A nanobody against a Lactococcus universal stress protein

We start with a 117-residue nanobody that sits against a universal stress protein from Lactococcus, using all three CDR loops and part of its framework.

The starting binder: EVQLVESGGGLVQPGGSLRLSCAASGGTSSSNLMGWFRQAPGKEREFVAAIDRLLEITAYADSVKGRFTISADNSKNTAYLQMNSLKPEDTAVYYCAKGNDDYLADWGQGTLVTVSS

The target: MSNYKKVLVPLDGSENSYKALREAAEIARFNNDELFILTVQDDGSLYGHALPILKQNYTKASEMILQKALDIVKDILNPQTFVVVGSPKRQIVEFATEQKADLIVIGATGSNYFERMTLGSTTAYVVNHAPCHVTVVR

Folding the sequences together gives this model.
């Protein structure tokens, strides 16, 4: 009956990522799209050392990030949340490919301290490798 | 390529304090994870402390918990290790490390901390 568009928004807990979420929510609401909310979790393996305490803290942080996301988009019908473990840039592109996302909405991640920076490394990678359209939110 | 510059090492008496700094510059890694490792003569490099600078998550090795505090100043892209109640067992070369996008690390050159008995 209807053709749904799939809008993917990666979150890392930064204000820029939540700003991107708000823009993605408006797009999804206007177009009646599916909203996929993704956070990529570091596995706590720093330099080949797995640290159980660090991994547990990352899991808790991911839950809080996604709960805040759900609070922000509470007016959107049936948003879906996902946690994947790995490198943000690789996992965002892989997830978008696997889920056949039509649009990625991602924060610029530029540092306010360094006003001349335009894109963070994750965002730059996603723009260059995404299987779909990418909107960068400043 | 990221560059990590450690400072603050030196000679200190048992019970004393030192503050190590690690300034990061360059590079394009998206990782917020920075940490400290140390290597004593004849021993393997061991984990000391780590911080995720965005989420403010910290972790410490049991041997330093309660004595060392890791912190960061994101405006300076710098991590700090406040080392209190130092013991001769803390004598080591201390290496700053920053996570990269491939679950590997970029390492600093190391700074020597000597705690004389």
């Amino acid at each position: 009956m209807s053709n749904y568009k799939k809008v993917l928004v990666p979150l890392d807990g930064s204000e820029n990522s939540y700003k991107a979420l708000r823009e993605a929510a408006e797009i999804a609401r206007f177009n009646n799209d599916e909203l996929f909310i993704l956070t990529v979790q570091d596995d706590g393996s720093l330099y080949g050392h797995a640290l159980p305490i660090l991994k547990q803290n990352y899991t808790k942080a991911s839950e809080m990030i996604l709960q805040k996301a759900l609070d922000i988009v509470k007016d959107i019908l049936n948003p879906q949340t996902f946690v994947v473990v790995g490198s943000p840039k690789r996992q965002i592109v892989e997830f978008a490919t696997e889920q056949k996302a039509d649009l990625i909405v991602i924060g610029a991640t530029g540092s306010n301290y360094f006003e001349r920076m335009t894109l963070g490394s994750t965002t730059a990678y996603v723009v260059n490798h995404a299987p779909c359209h990418v909107t960068v939110v400043r | 390529e990221v560059q990590l510059v450690e400072s603050g090492g030196g000679l200190v008496q048992p019970g004393g304090s030192l503050r190590l700094s690690c300034a990061a510059s360059g590079g394009t890694s998206s990782s917020n994870l920075m940490g400290w490792f140390r290597q004593a003569p004849g021993k393997e490099r061991e984990f000391v402390a780590a911080i995720d600078r965005l989420l403010e998550i910290t972790a410490y090795a049991d041997s330093v918990k309660g004595r060392f505090t890791i912190s960061a100043d994101n405006s300076k892209n710098t991590a700090y290790l406040q080392m209190n109640s130092l013991k001769p067992e803390d004598t080591a070369v201390y290496y700053c490390a920053k996570g990269n996008d491939d679950y590997l690390a970029d390492w600093g050159q190391g700074t020597l901390v000597t705690v004389s008995s």

All structures and binding effects here are computed predictions, so experiments might show something different. Numbering is sequential along each chain rather than by an antibody scheme.

CDR1 hydrogen-bonds to target S121 and T122. CDR2 lies against the helix carrying target Y58 and the loop around target S14. CDR3 reaches target G86 through R90, and joins framework aromatics around target Y47. This design is our first point of comparison, and changes carry forward only when a variant beats the best design so far.

The first variant changes G to L at position 99 and Y to W at position 103, both in CDR3. It scores below the start. The leucine meets target L46, but the tryptophan lacks the tyrosine's hydrogen bonds to the backbone of target G86 and S87, which may outweigh the added packing.

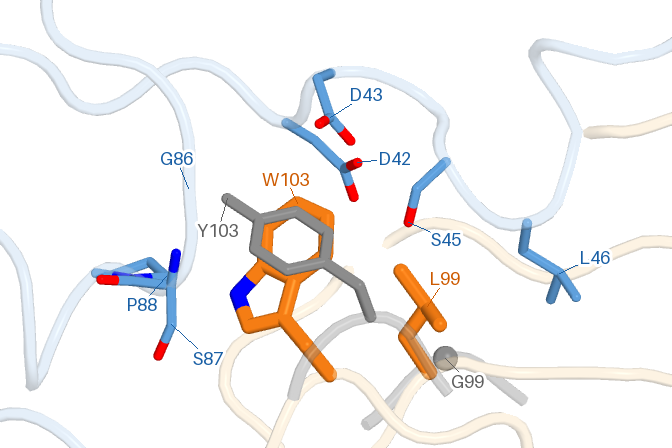
G to L at 99 and Y to W at 103, old side chains gray and new orange, with target residues including L46, G86 and S87 in blue. Throughout, dashed lines are the polar contacts of just the one model drawn; the discussion ignores those that don't recur across predictions.

Next come S to Y at position 29 in CDR1 and D to E at position 101 in CDR3. Predicted affinity is lower. The tyrosine only grazes the target. The longer acid forms a salt bridge with target K89, but the binder shifts, giving up hydrogen bonds to target S87, S121 and T122.

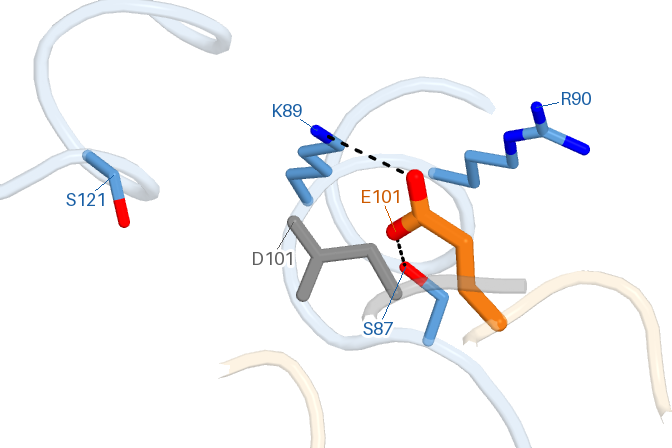
D to E at 101, with target S87, K89, R90 and S121.

In CDR2, L to F at position 55 with T to N at position 58 is predicted to be deleterious. The ring extends packing from target Y58 to A61 and I65, while position 58 stays peripheral. Binder S30 loses its bond to target S121, and binder L54 trades target D12 for G13, so the bulk may unsettle other contacts.

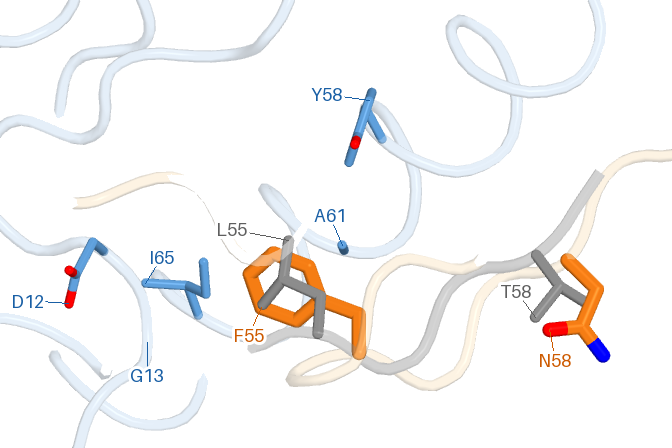
L to F at 55 and T to N at 58, with target Y58, A61 and I65.

Now take L to K at position 54 and L to V at position 55. This variant scores far below the start and cannot be placed reliably. The leucines lay against target D12, S14 and Y58, suggesting that sizeable nonpolar side chains are useful here, even beside an acid.

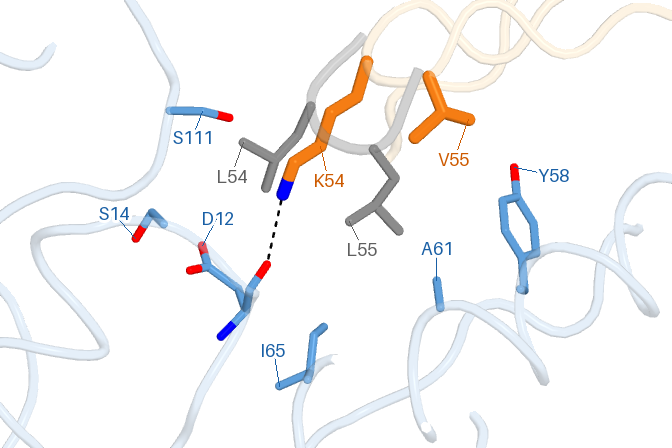
L to K at 54 and L to V at 55, with target D12, S14 and Y58.

Back in CDR3, A to L at position 97 and G to S at position 99 are together predicted to be neutral. Position 97 exchanges its packing and backbone bond with target Y47 for packing against L46, apparently an even trade. The serine hardly engages the target.

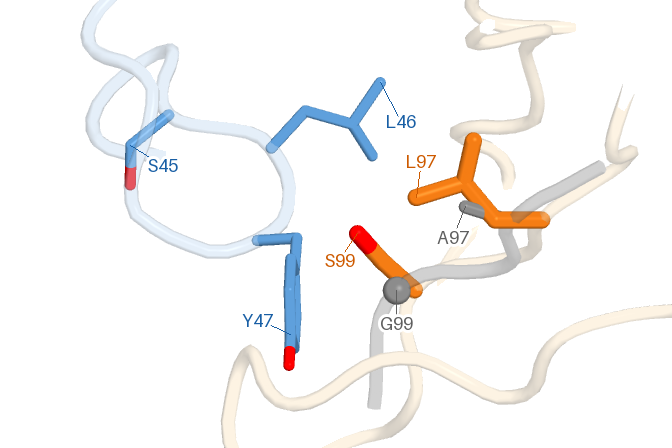
A to L at 97 and G to S at 99, with target S45, L46 and Y47.

With G to D at position 99 and A to T at position 105, predicted affinity is about the same. Both new side chains hydrogen-bond to target S45. Those gains may be offset by losing the alanine's contact with target Y47 and binder Y103's bond to target G86.

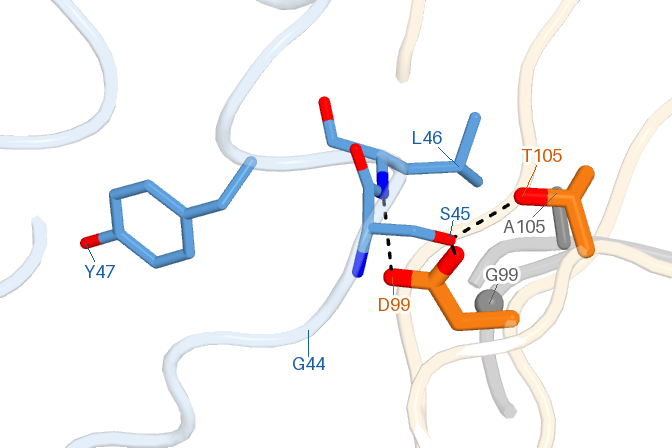
G to D at 99 and A to T at 105, with target G44 through Y47.

Changing D to T at position 101 and Y to E at position 103 gives a variant that scores below the start. The binder shifts, though the threonine still bonds to target S87. The glutamate finds no lasting partner where the tyrosine covered target D43, G86 and S87. An acid probably substitutes poorly for a ring beside D43.

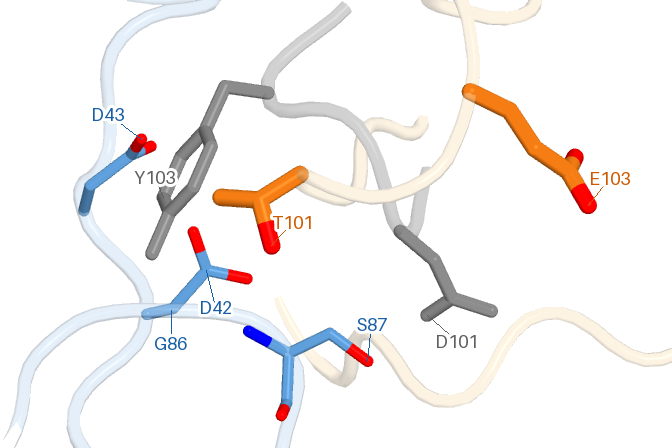
D to T at 101 and Y to E at 103, with target D43, G86 and S87 and the old binder overlaid on the new pose.

Consider T to G at position 28 in CDR1 and D to W at position 102 in CDR3. Predicted affinity is far lower, and no dependable binding arrangement emerges. Tryptophan cannot reproduce the aspartate's salt bridge with target R90, and glycine may loosen the backbone that bonded to target S121.

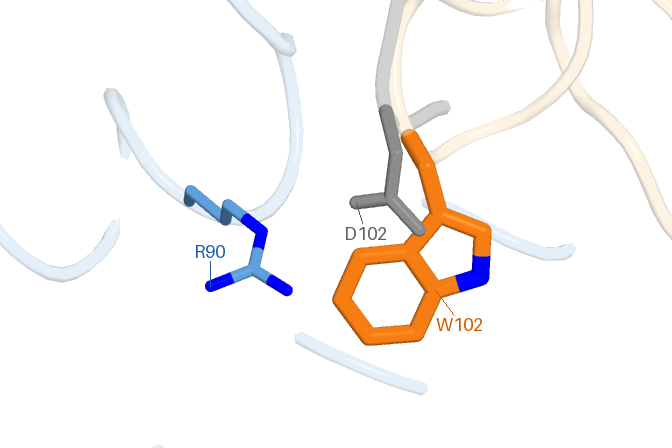
D to W at 102, overlaid on the earlier design's pose, with target R90.

The next pair is S to H at position 29 and D to W at position 52. It scores above the start and becomes the best design so far, so both changes carry forward. In CDR2, the aspartate contacted only target Y58. The tryptophan gives up that hydrogen bond but spreads across target L54, N57, Y58 and A61. Covering this helix plausibly helps, since the histidine only brushes the target, though neither change is tested alone. The binder also shifts, and its D101 replaces its S30 in bonding to target S121 and T122.

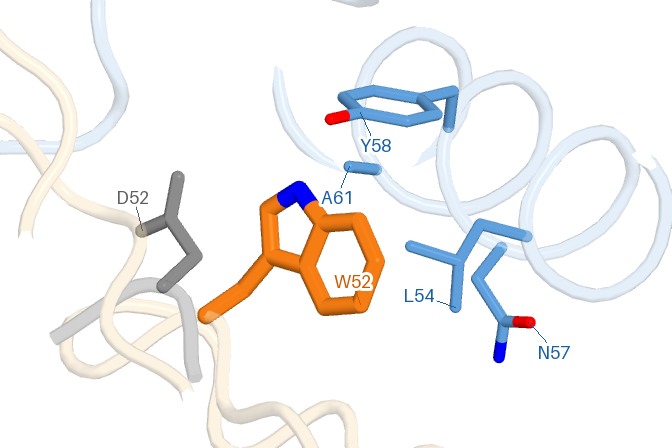
D to W at 52, with target L54, N57, Y58 and A61.

On this new background, A to L at position 50 in CDR2 and D to S at position 101 are predicted to be strongly deleterious. The binder's placement becomes uncertain. Serine may be too short to maintain the aspartate's bonds to target S121 and T122, or leucine may crowd a site where alanine made no consistent target contact.

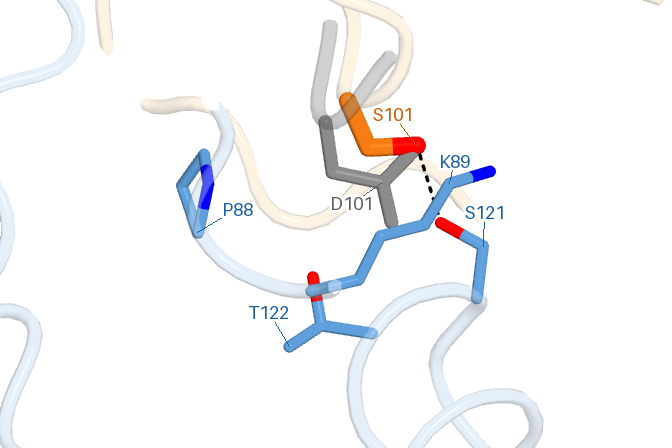
D to S at 101, with target K89, S121 and T122.

Then we have G to L at position 99 and N to D at position 100. The variant scores far below the best design so far, with no settled pose. Both original CDR3 residues only skimmed the target, so their contacts do not explain the drop.

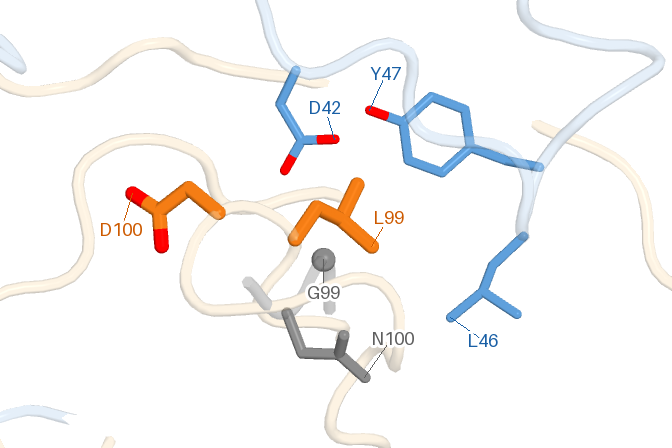
G to L at 99 and N to D at 100, with target D42, L46 and Y47.

For D to N at position 101 with Y to W at position 103, predicted affinity is much lower. Asparagine keeps hydrogen bonds to target S121 and T122, but loses the negative charge and the contact with target K89. Tryptophan still packs, without the tyrosine's bonds to target D43 and G44. Either polar loss could matter.

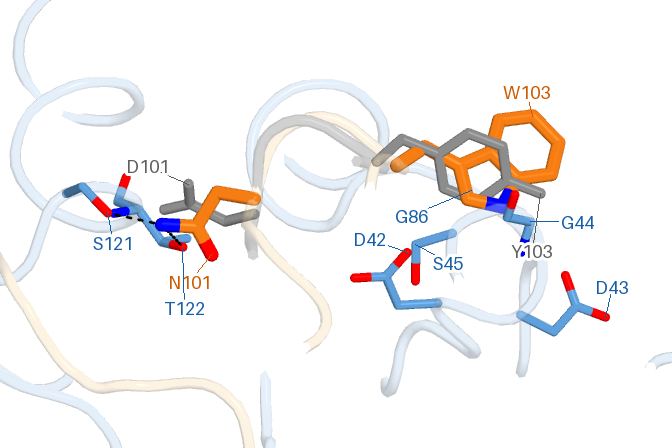
D to N at 101 and Y to W at 103, with target D43, G44, S121 and T122.

Another variant combines L to S at position 33 in CDR1 with L to T at position 54. It scores far below the best design so far and has no trustworthy placement. The first leucine touched target L46 and Y58, the second target S14. Smaller, polar replacements probably leave these surfaces poorly covered.

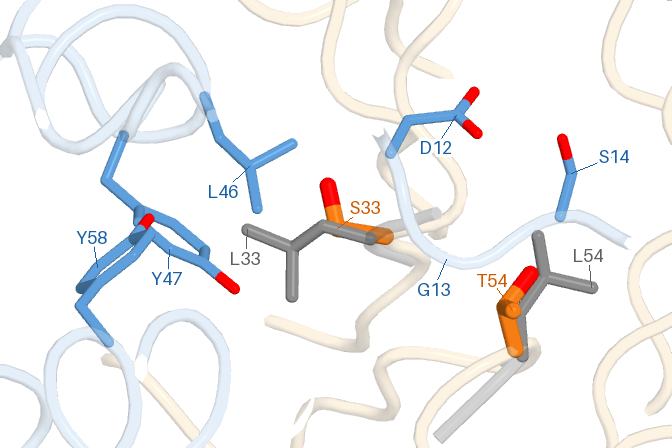
L to S at 33 and L to T at 54, overlaid on the earlier pose, with target S14, L46 and Y58.

Within CDR2, W to N at position 52 and I to V at position 57 are predicted to be highly deleterious. No clear pose results. The original pair covered the target helix from L54 to M64, and shrinking both likely removes too much of that packing.

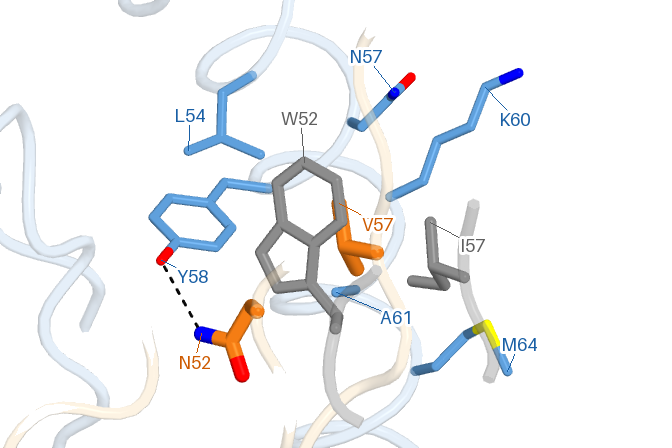
W to N at 52 and I to V at 57, with target N57, Y58, A61 and M64.

Now take L to F at position 54 and G to R at position 99. Predicted affinity is higher, and both changes join the best design so far. Where leucine reached only target S14, phenylalanine lies along D12, G13 and S14. Where glycine offered almost no contact, the long, positive arginine forms salt bridges with target D42 and D43 and a hydrogen bond to S45. Binder L33 and A50 also settle against target Y47, while contacts with target L51 disappear. Both changes look chemically suitable, but we cannot divide the credit.

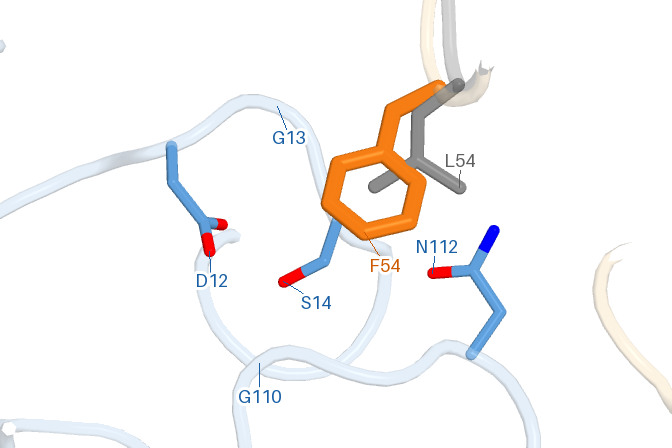
L to F at 54, with target D12, G13 and S14.

From there, I to V at position 57 and R to H at position 99 give a far lower predicted affinity. Valine retains target K60 and M64 but loses N57 and A61. Histidine, shorter than arginine and mostly uncharged, rests against target L46 without the salt bridges. Both losses may contribute.

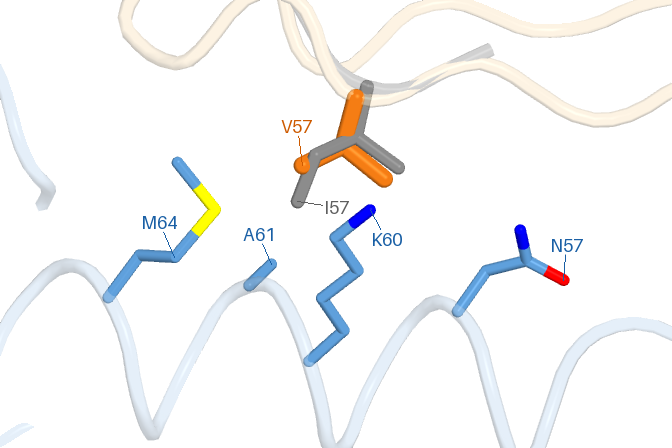
I to V at 57, with target N57, K60, A61 and M64.

The best design overall therefore carries H29, W52, F54 and R99. It scores far above the start, and its interface is predicted with confidence.

Its sequence: EVQLVESGGGLVQPGGSLRLSCAASGGTHSSNLMGWFRQAPGKEREFVAAIWRFLEITAYADSVKGRFTISADNSKNTAYLQMNSLKPEDTAVYYCAKRNDDYLADWGQGTLVTVSS

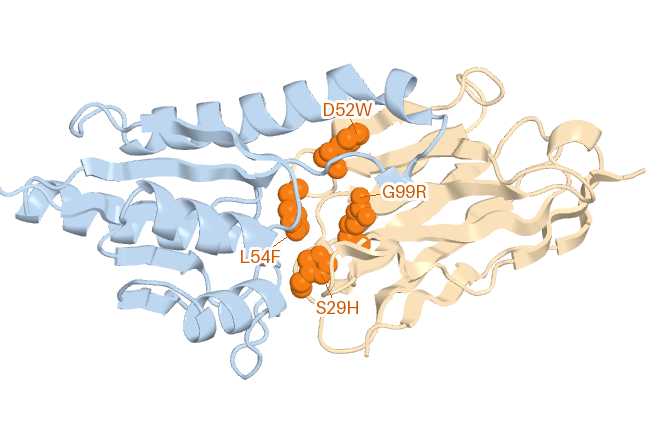
The final complex, target pale blue and binder pale orange, with side chains that differ from the start as orange spheres.

So what does this target want from a binder? The predictions favor large nonpolar side chains in CDR2: W52 and I57 along the target helix around N57 and A61, and F54 on the loop from D12 to S14. Binder L33, F37 and F47 add a hydrophobic surround for target Y47. In CDR3, they favor specific polar partners: R99 facing target D42 and D43, aspartates at 101 and 102 near target S121 and K89, and Y103, which both packs and hydrogen-bonds to the target backbone.

The predictions argue against shrinking binder positions 33, 52, 54 or 57, replacing those aspartates, or exchanging Y103 for tryptophan or glutamate. Extra bulk alone is no guarantee, as the variant with F55 shows. Because every change came in a pair, each of these preferences remains an inference.